Designing a minibinder against YajD

This site poses a problem of mixed chemistry. Its largely helical surface is rich in lysine and arginine, whose charged tips sit on long hydrocarbon stems, with aromatic and aliphatic side chains among them. A binder must balance pairing those charges against covering the nonpolar surface. The target is the putative HNH nuclease YajD from Bacillales, possibly a single domain of it. All structures and binding effects here are computed, and none is measured.

The target sequence is MNFYKLKIWKNKRVKVLKRDSYECQECKRYGRNRTATTVHHCNPLETHPQWRLESWNLLSLCTTCHDKMHDRNNNVLTTLGEYWRERVTKVSPLPRNISTKQQRTEEEDLFQ

The starting minibinder, of 73 residues, is MSEEERERLLAEEMLEIARALRRRGFSENEIRIVLRWQLYEIYDAMGEAEGASGAIDRIIEEVIRELRREANQ

The two are predicted to dock like this:
């Protein structure tokens, strides 16, 4: 089934839009307010399917900014798309003060 | 704990994150974006994400106000 037709995606999309106050985050980066119309996978779905539902990988954009993320002639991210991919990847590991990068013994045992 | 006290404690936590982001070269607007994402996750984990936008906005503006104060010292 097409991933974008799944209820789990539709629910996640709404949560991301609400997180972003329905504002384009690229426009916000420049102090501009523009309504978001889409949710973009900063690390693309095709190359990083494991991150398809991770909120830190999802970005609310207006149509204009979404179009700037993709180089359709070469089927790759633009420089702007790569900028966002790098930035969101840098923040994905931010702990909530007591985030445990420490191994959890029980979970580690299960995967050994 | 009152809503006001919770917001104050979250602002303290977010300020530490904001300082780290500034050291990594994030702009003020980029910091606002990341802080919103962090705060939304916290409120969502408490089952309170619906209606949290006002609280989140207040926390972010307090953090940014403090960052600006620190930058002017």
């Amino acid at each position: 089934m097409n991933f974008y037709k799944l209820k789990i995606w539709k629910n996640k999309r709404v949560k991301v839009l609400k997180r972003d106050s329905y504002e384009c985050q690229e426009c916000k980066r420049y102090g501009r307010n523009r309504t978001a119309t889409t949710v973009h996978h900063c690390n693309p779905l095709e190359t990083h399917p494991q991150w398809r539902l991770e909120s830190w990988n999802l970005l609310s954009l207006c149509t204009t900014c979404h179009d700037k993320m993709h180089d359709r002639n070469n089927n790759v991210l633009t420089t702007l798309g790569e900028y966002w991919r790098e930035r969101v990847t840098k923040v994905s590991p931010l702990p909530r003060n007591i985030s445990t990068k420490q191994q959890r013994t029980e979970e580690e045992d299960l995967f050994q | 704990m009152s809503e006001e006290e919770r917001e104050r404690l979250l602002a303290e936590e977010m300020l530490e994150i904001a300082r780290a982001l500034r050291r990594r070269g994030f702009s003020e607007n980029e910091i606002r974006i990341v802080l919103r994402w962090q705060l939304y996750e916290i409120y969502d984990a408490m089952g309170e994400a619906e209606g949290a936008s006002g609280a989140i906005d207040r926390i972010i503006e307090e953090v940014i106000r403090e960052l600006r104060r620190e930058a002017n010292q």

At the outset, the binder's second helix makes most of the contacts. Each variant is made from, and compared with, the best design so far, and mutations always refer to the binder.

The predicted binding call for Glu30→Val with Tyr40→Leu, both in the second helix, is a large loss. Glu30 forms salt bridges with target Arg29 and Arg87 and a hydrogen bond with Tyr83, while Tyr40 rests on target Arg19. The variant has no reliable pose. Valine cannot make those polar bonds, a plausible cause, though the two mutations are not separated.

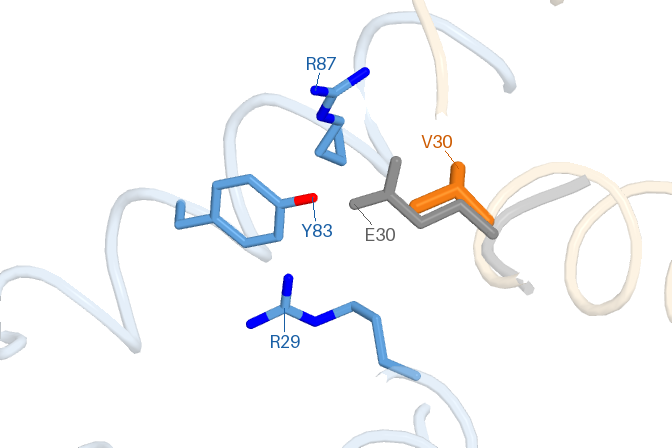
Glu30→Val, overlaid on the earlier pose near target Arg29, Tyr83 and Arg87, with the old side chain gray, the new orange and target residues blue. The close-ups each come from a single predicted structure, whose polar contacts are dashed; the description keeps to bonds found in a majority of the models.

The modelled effect of Arg36→Leu, in the same helix, is much reduced engagement. Arginine lies against target Arg19 and hydrogen-bonds to Ser21, despite the like charge of Lys28 nearby. Leucine meets target Tyr22 and Thr35 in a different pose, suggesting that arginine's reach or polar tip helps position the starting binder.

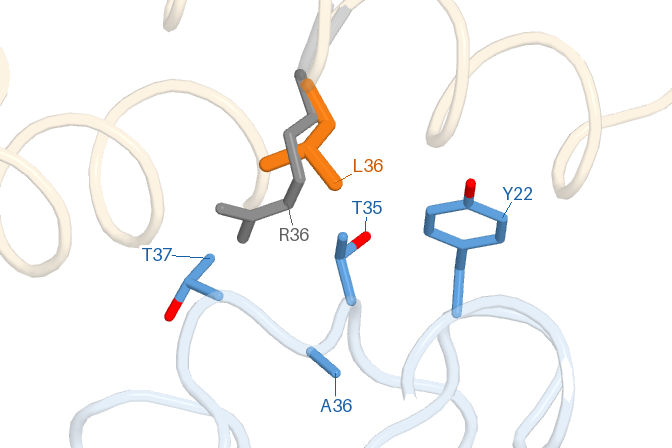
Arg36→Leu near target Tyr22 and Thr35, with the old binder overlaid on the new pose.

With Ile33→Tyr and Trp37→Asn, computed binding is greatly weakened. Both sit mid-interface: Ile33 contacts target Gln25, Lys28 and Arg29, and Trp37 lies among Arg19, Trp56, Leu59 and Val88 while hydrogen-bonding to Asp20. No credible pose emerges. Tyrosine may crowd its site, or the small asparagine may leave a cavity.

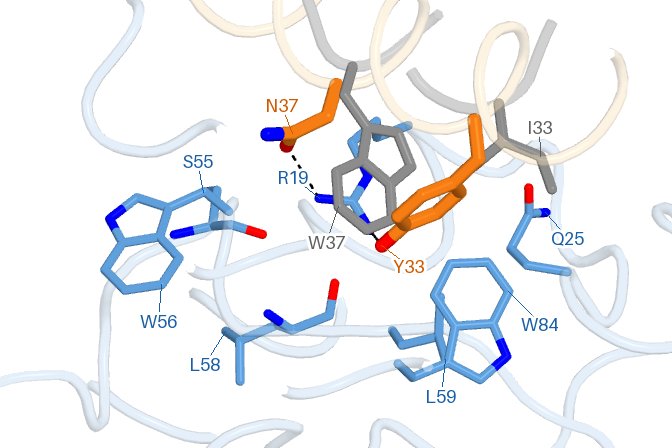
Ile33→Tyr and Trp37→Asn near target Arg19, Gln25, Trp56 and Leu59.

For Asp44→Tyr with Met46→Leu, late in the second helix, the prediction is a gain. Position 44 trades a salt bridge with target Lys15 for packing against it, and binder Glu41 takes over the bridge, although Arg36 leaves target Arg19. Lys15 thus seems to gain both a cover and a countercharge. Position 46 makes no lasting contact either way, so its share is unknown. Both mutations carry forward.

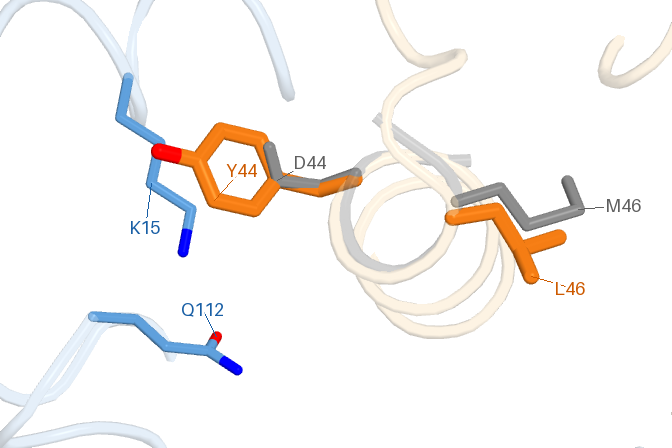
Asp44→Tyr and Met46→Leu, with target Lys15 and Gln112.

The modelled effect of Glu50→Asp, in a loop, is comparable engagement. Glutamate pairs with target Lys18, whereas the shorter aspartate hardly reaches it. That salt bridge appears to add little, and Glu50 stays.

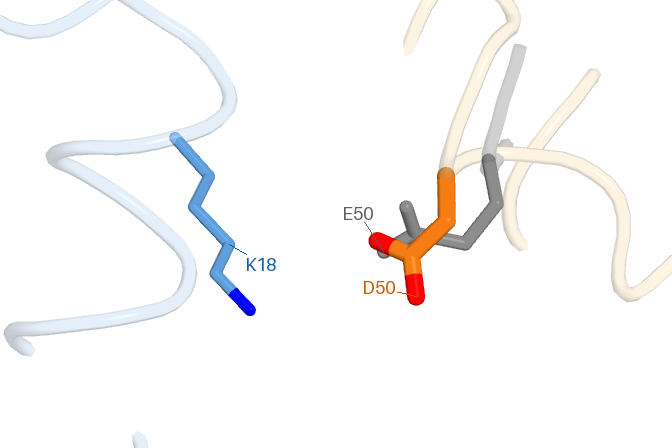
Glu50→Asp beside target Lys18.

With Glu13→Arg and Val34→Lys, predicted binding is far weaker. Glu13, in the first helix, only grazes target Asn97 and Ile98, while Val34, in the second, sits against target Val91. The variant finds no dependable pose. Placing a charge against valine could be costly, but this pair alone cannot assign the cause.

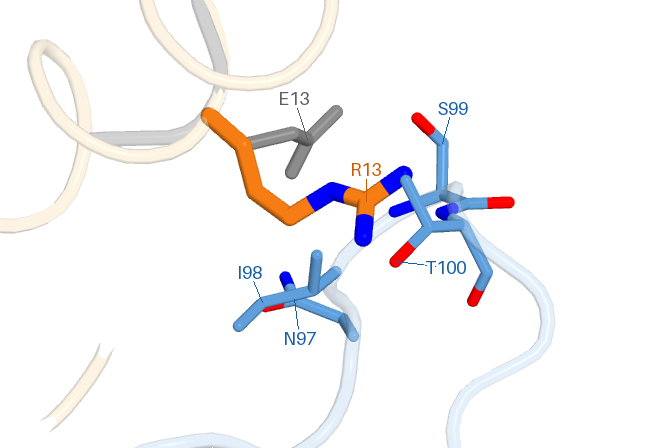
Glu13→Arg, overlaid on the earlier pose near target Asn97, Ile98 and Ser99.

The computed call for Glu13→Thr is a large loss. Again the pose is uncertain, and glutamate's faint contacts do not explain why. Threonine's poor helix propensity is one possibility.

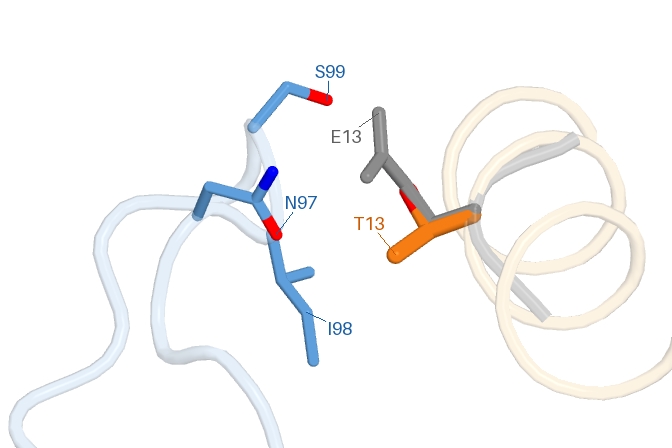
Glu13→Thr, overlaid on the earlier pose near target Asn97, Ile98 and Ser99.

The predicted effect of Glu13→Arg alone is improved engagement. Where glutamate makes only a glancing contact, arginine hydrogen-bonds to the backbone of target Leu110. The pose shifts, and binder Ile17 settles on target Phe111. A long hydrogen-bond donor apparently helps the first helix engage the target's C-terminal end. Arg13 is kept, and its gain implicates Lys34 in the earlier paired loss.

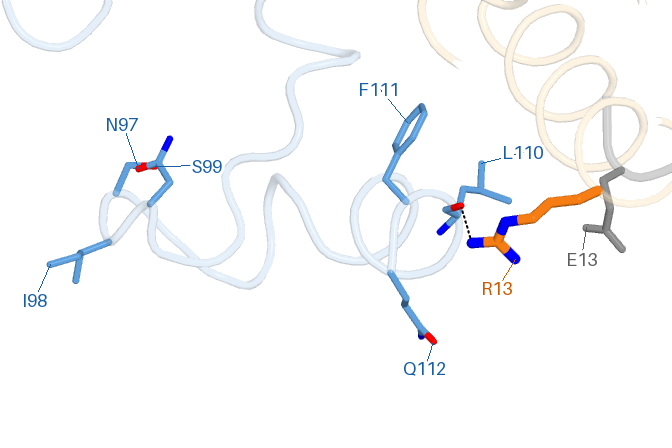
Glu13→Arg, with target Asn97, Ile98, Leu110 and Phe111.

With Tyr44→Glu, modelled binding is weakened. Glutamate forms a salt bridge with target Lys15, but binder Glu41 loses its own, and Tyr40 loses its packing on that lysine. Binder Ile17 also leaves target Phe111, though Trp37 gains Trp56. This single change supports the idea that a ring serves better here than another acid competing for Lys15.

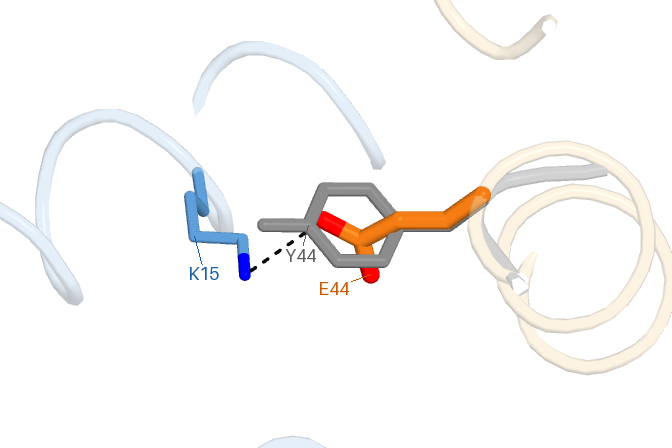
Tyr44→Glu beside target Lys15.

The predicted call for Glu30→Trp with Gln38→Asn, both in the second helix, is a loss. Tryptophan keeps a hydrogen bond to target Tyr83 and packs against Trp84 and Arg87, but gives up the salt bridges to Arg29 and Arg87. Asparagine drops glutamine's slight contact with target Val91 and Phe111. In the shifted pose, binder Asn29 loses its bond to the backbone of target Arg29. The new packing probably fails to repay the lost charge pairing, though Asn38 may contribute.

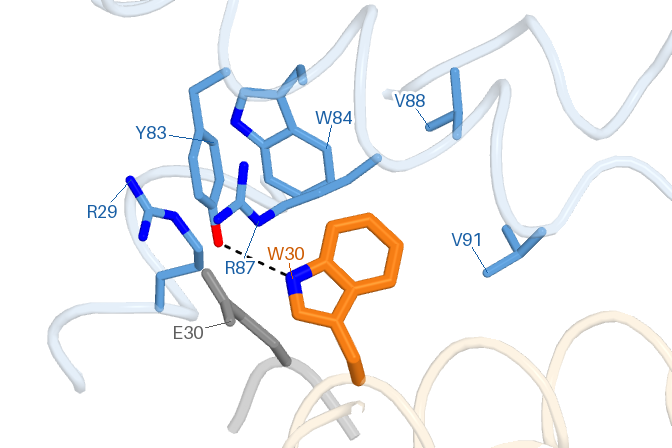
Glu30→Trp among target Arg29, Tyr83, Trp84 and Arg87.

The computed effect of Glu41→Asp with Tyr44→Asp is reduced engagement. Asp41, apparently too short, loses the bridge to target Lys15. Asp44 supplies one in place of the ring's packing, and binder Tyr40 leaves target Lys18. Again, charge pairing alone seems a poorer way to hold Lys15.

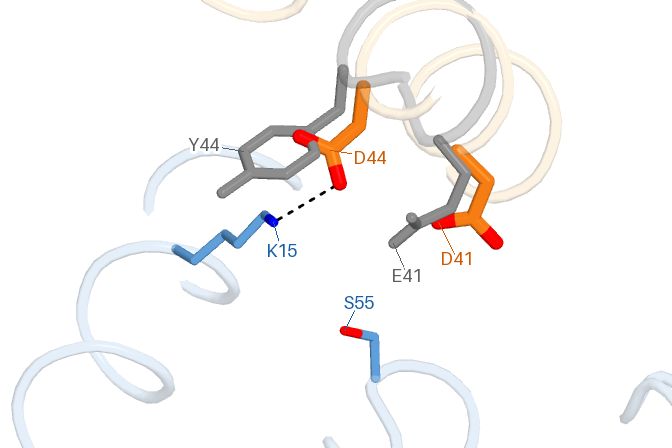
Glu41→Asp and Tyr44→Asp near target Lys15 and Ser55.

With Phe26→Tyr and Tyr40→Trp, predicted binding is much weakened. Phe26, in the loop before the second helix, spans target Arg87 and Val91, whereas tyrosine hydrogen-bonds to Arg87 and loses Val91. Trp40 keeps target Lys15 and Arg19 but loses Lys18. Binder Tyr44 gains a hydrogen bond to Lys15, yet Val34 leaves Val91 and Glu41 loses its bridge. Either enlarged ring could be disturbing the fit.

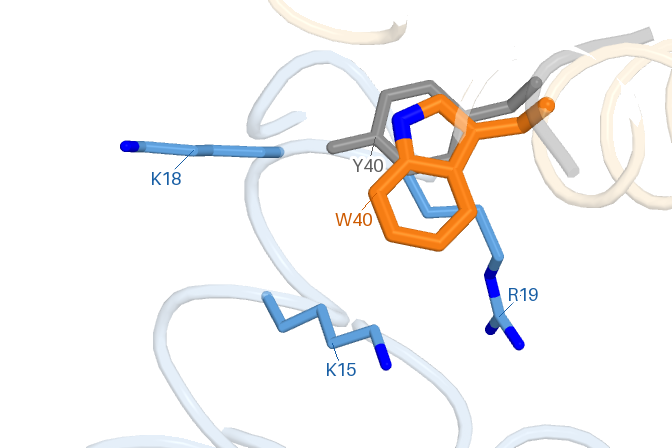
Tyr40→Trp beside target Lys15, Lys18 and Arg19.

The modelled call for Ile33→Val with Glu50→Arg is a large loss, with no trustworthy pose. Valine offers less surface to the stems of target Lys28 and Arg29, and arginine brings a like charge toward Lys18. Since the Glu50 bridge seemed dispensable, lost packing or new repulsion is the likelier cause.

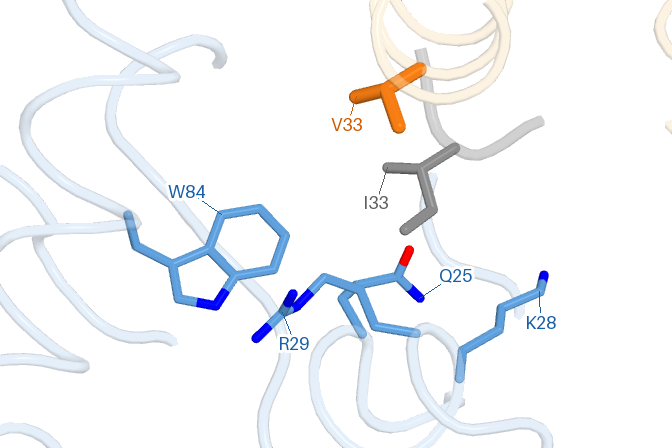
Ile33→Val near target Gln25, Lys28, Arg29 and Trp84.

The predicted effect of Arg24→Met with Arg32→Lys is improved engagement. At the end of the first helix, Arg24 only brushes target Arg87 and Glu107, whereas methionine packs against Glu107 and Phe111. The binder's Gly25 backbone now bonds to Arg87, Glu30 packs on Tyr83, and Trp37 reaches Trp84. A flexible, uncharged chain plausibly fits better here. Position 32, in the second helix, makes no steady contact with either residue, but its role is not isolated. Both mutations are retained.

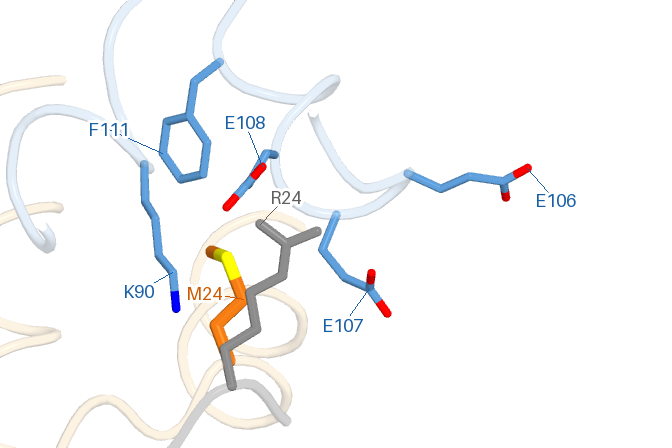
Arg24→Met near target Lys90, Glu107 and Phe111.

With Leu21→Met and Phe26→Met, computed binding is weakened. Position 21, in the first helix, moves from target Phe111 to Val91, while Met26 keeps phenylalanine's partners. The pose shifts, and binder Arg13 gains a salt bridge to target Glu106, but Ile17 leaves Phe111 and Ala20 and Arg23 leave Glu107. The first helix seems less well seated.

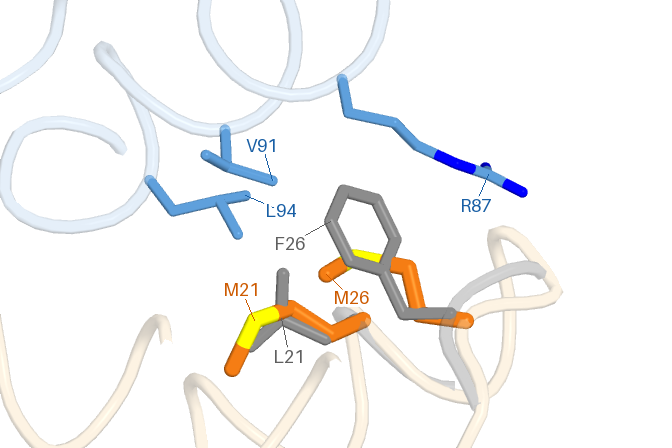
Leu21→Met and Phe26→Met near target Arg87, Val91 and Leu94, with the old binder overlaid on the new pose.

The predicted call for Phe26→Ile with Val34→Ile is a large loss. Both original residues cover target Val91, but Ile26 keeps only Arg87 and Ile34 scarcely reaches the valine. As the pose shifts, the first helix loses contacts with target Glu107 and Phe111. Shape appears to matter here as well as hydrophobicity.

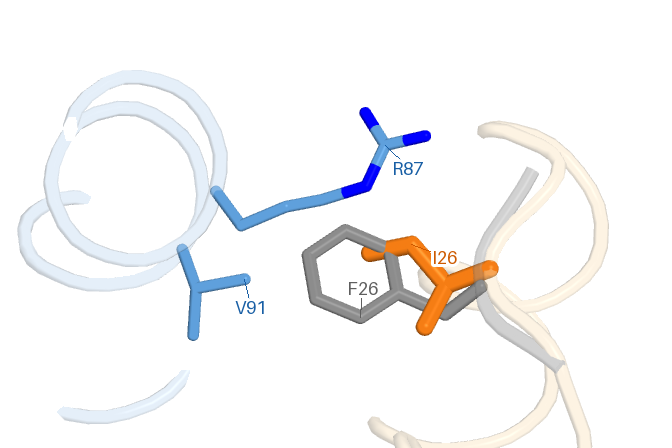
Phe26→Ile near target Arg87 and Val91, with the old binder overlaid on the new pose.

The modelled effect of Leu21→Tyr with Glu41→Arg is reduced engagement. Tyrosine, like methionine, exchanges target Phe111 for Val91. Arginine gives up the Lys15 bridge and bonds to the backbone of Phe111. Binder Met24 leaves target Glu107, and Trp37 trades Trp84 for Trp56. Either lost leucine packing or the charge reversal could be responsible.

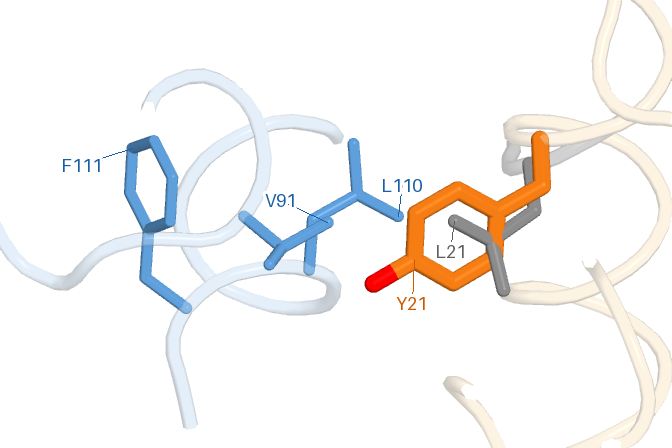
Leu21→Tyr near target Val91, Leu110 and Phe111.

The best design overall carries Glu13→Arg, Arg24→Met, Arg32→Lys, Asp44→Tyr and Met46→Leu. It is predicted to bind far better than the start, with a confidently modelled interface.

Its sequence is MSEEERERLLAERMLEIARALRRMGFSENEIKIVLRWQLYEIYYALGEAEGASGAIDRIIEEVIRELRREANQ

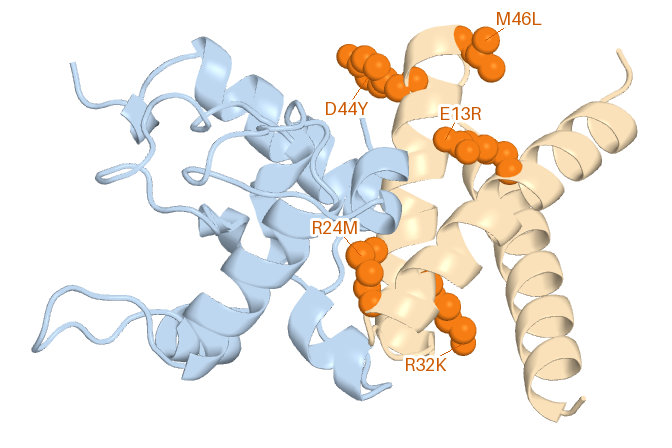
The final complex, with the target pale blue, the binder pale orange and side chains that differ from the start as orange spheres.

The predictions favor a second helix with Glu30 between target Arg29 and Arg87, Ile33 against the stems of Lys28 and Arg29, and the large ring of Trp37 among Arg19, Leu59, Trp84 and Val88. Target Lys15 is best met by the acid Glu41 together with the rings of Tyr40 and Tyr44, and target Val91 by the nonpolar Phe26 and Val34. In the first helix, they favor Ile17, Leu21 and Met24 around target Phe111, with Arg23 pairing with Glu107. Arginine is preferred at binder positions 13 and 36, although the final contacts explain neither well.

The predictions argue against lysine at binder position 34, an acid at 44, threonine at 13 and leucine at 36. They also discourage removing the charge at 30 or reshaping 21, 26, 33, 37, 40 and 41, though that advice rests on paired mutations and is less certain.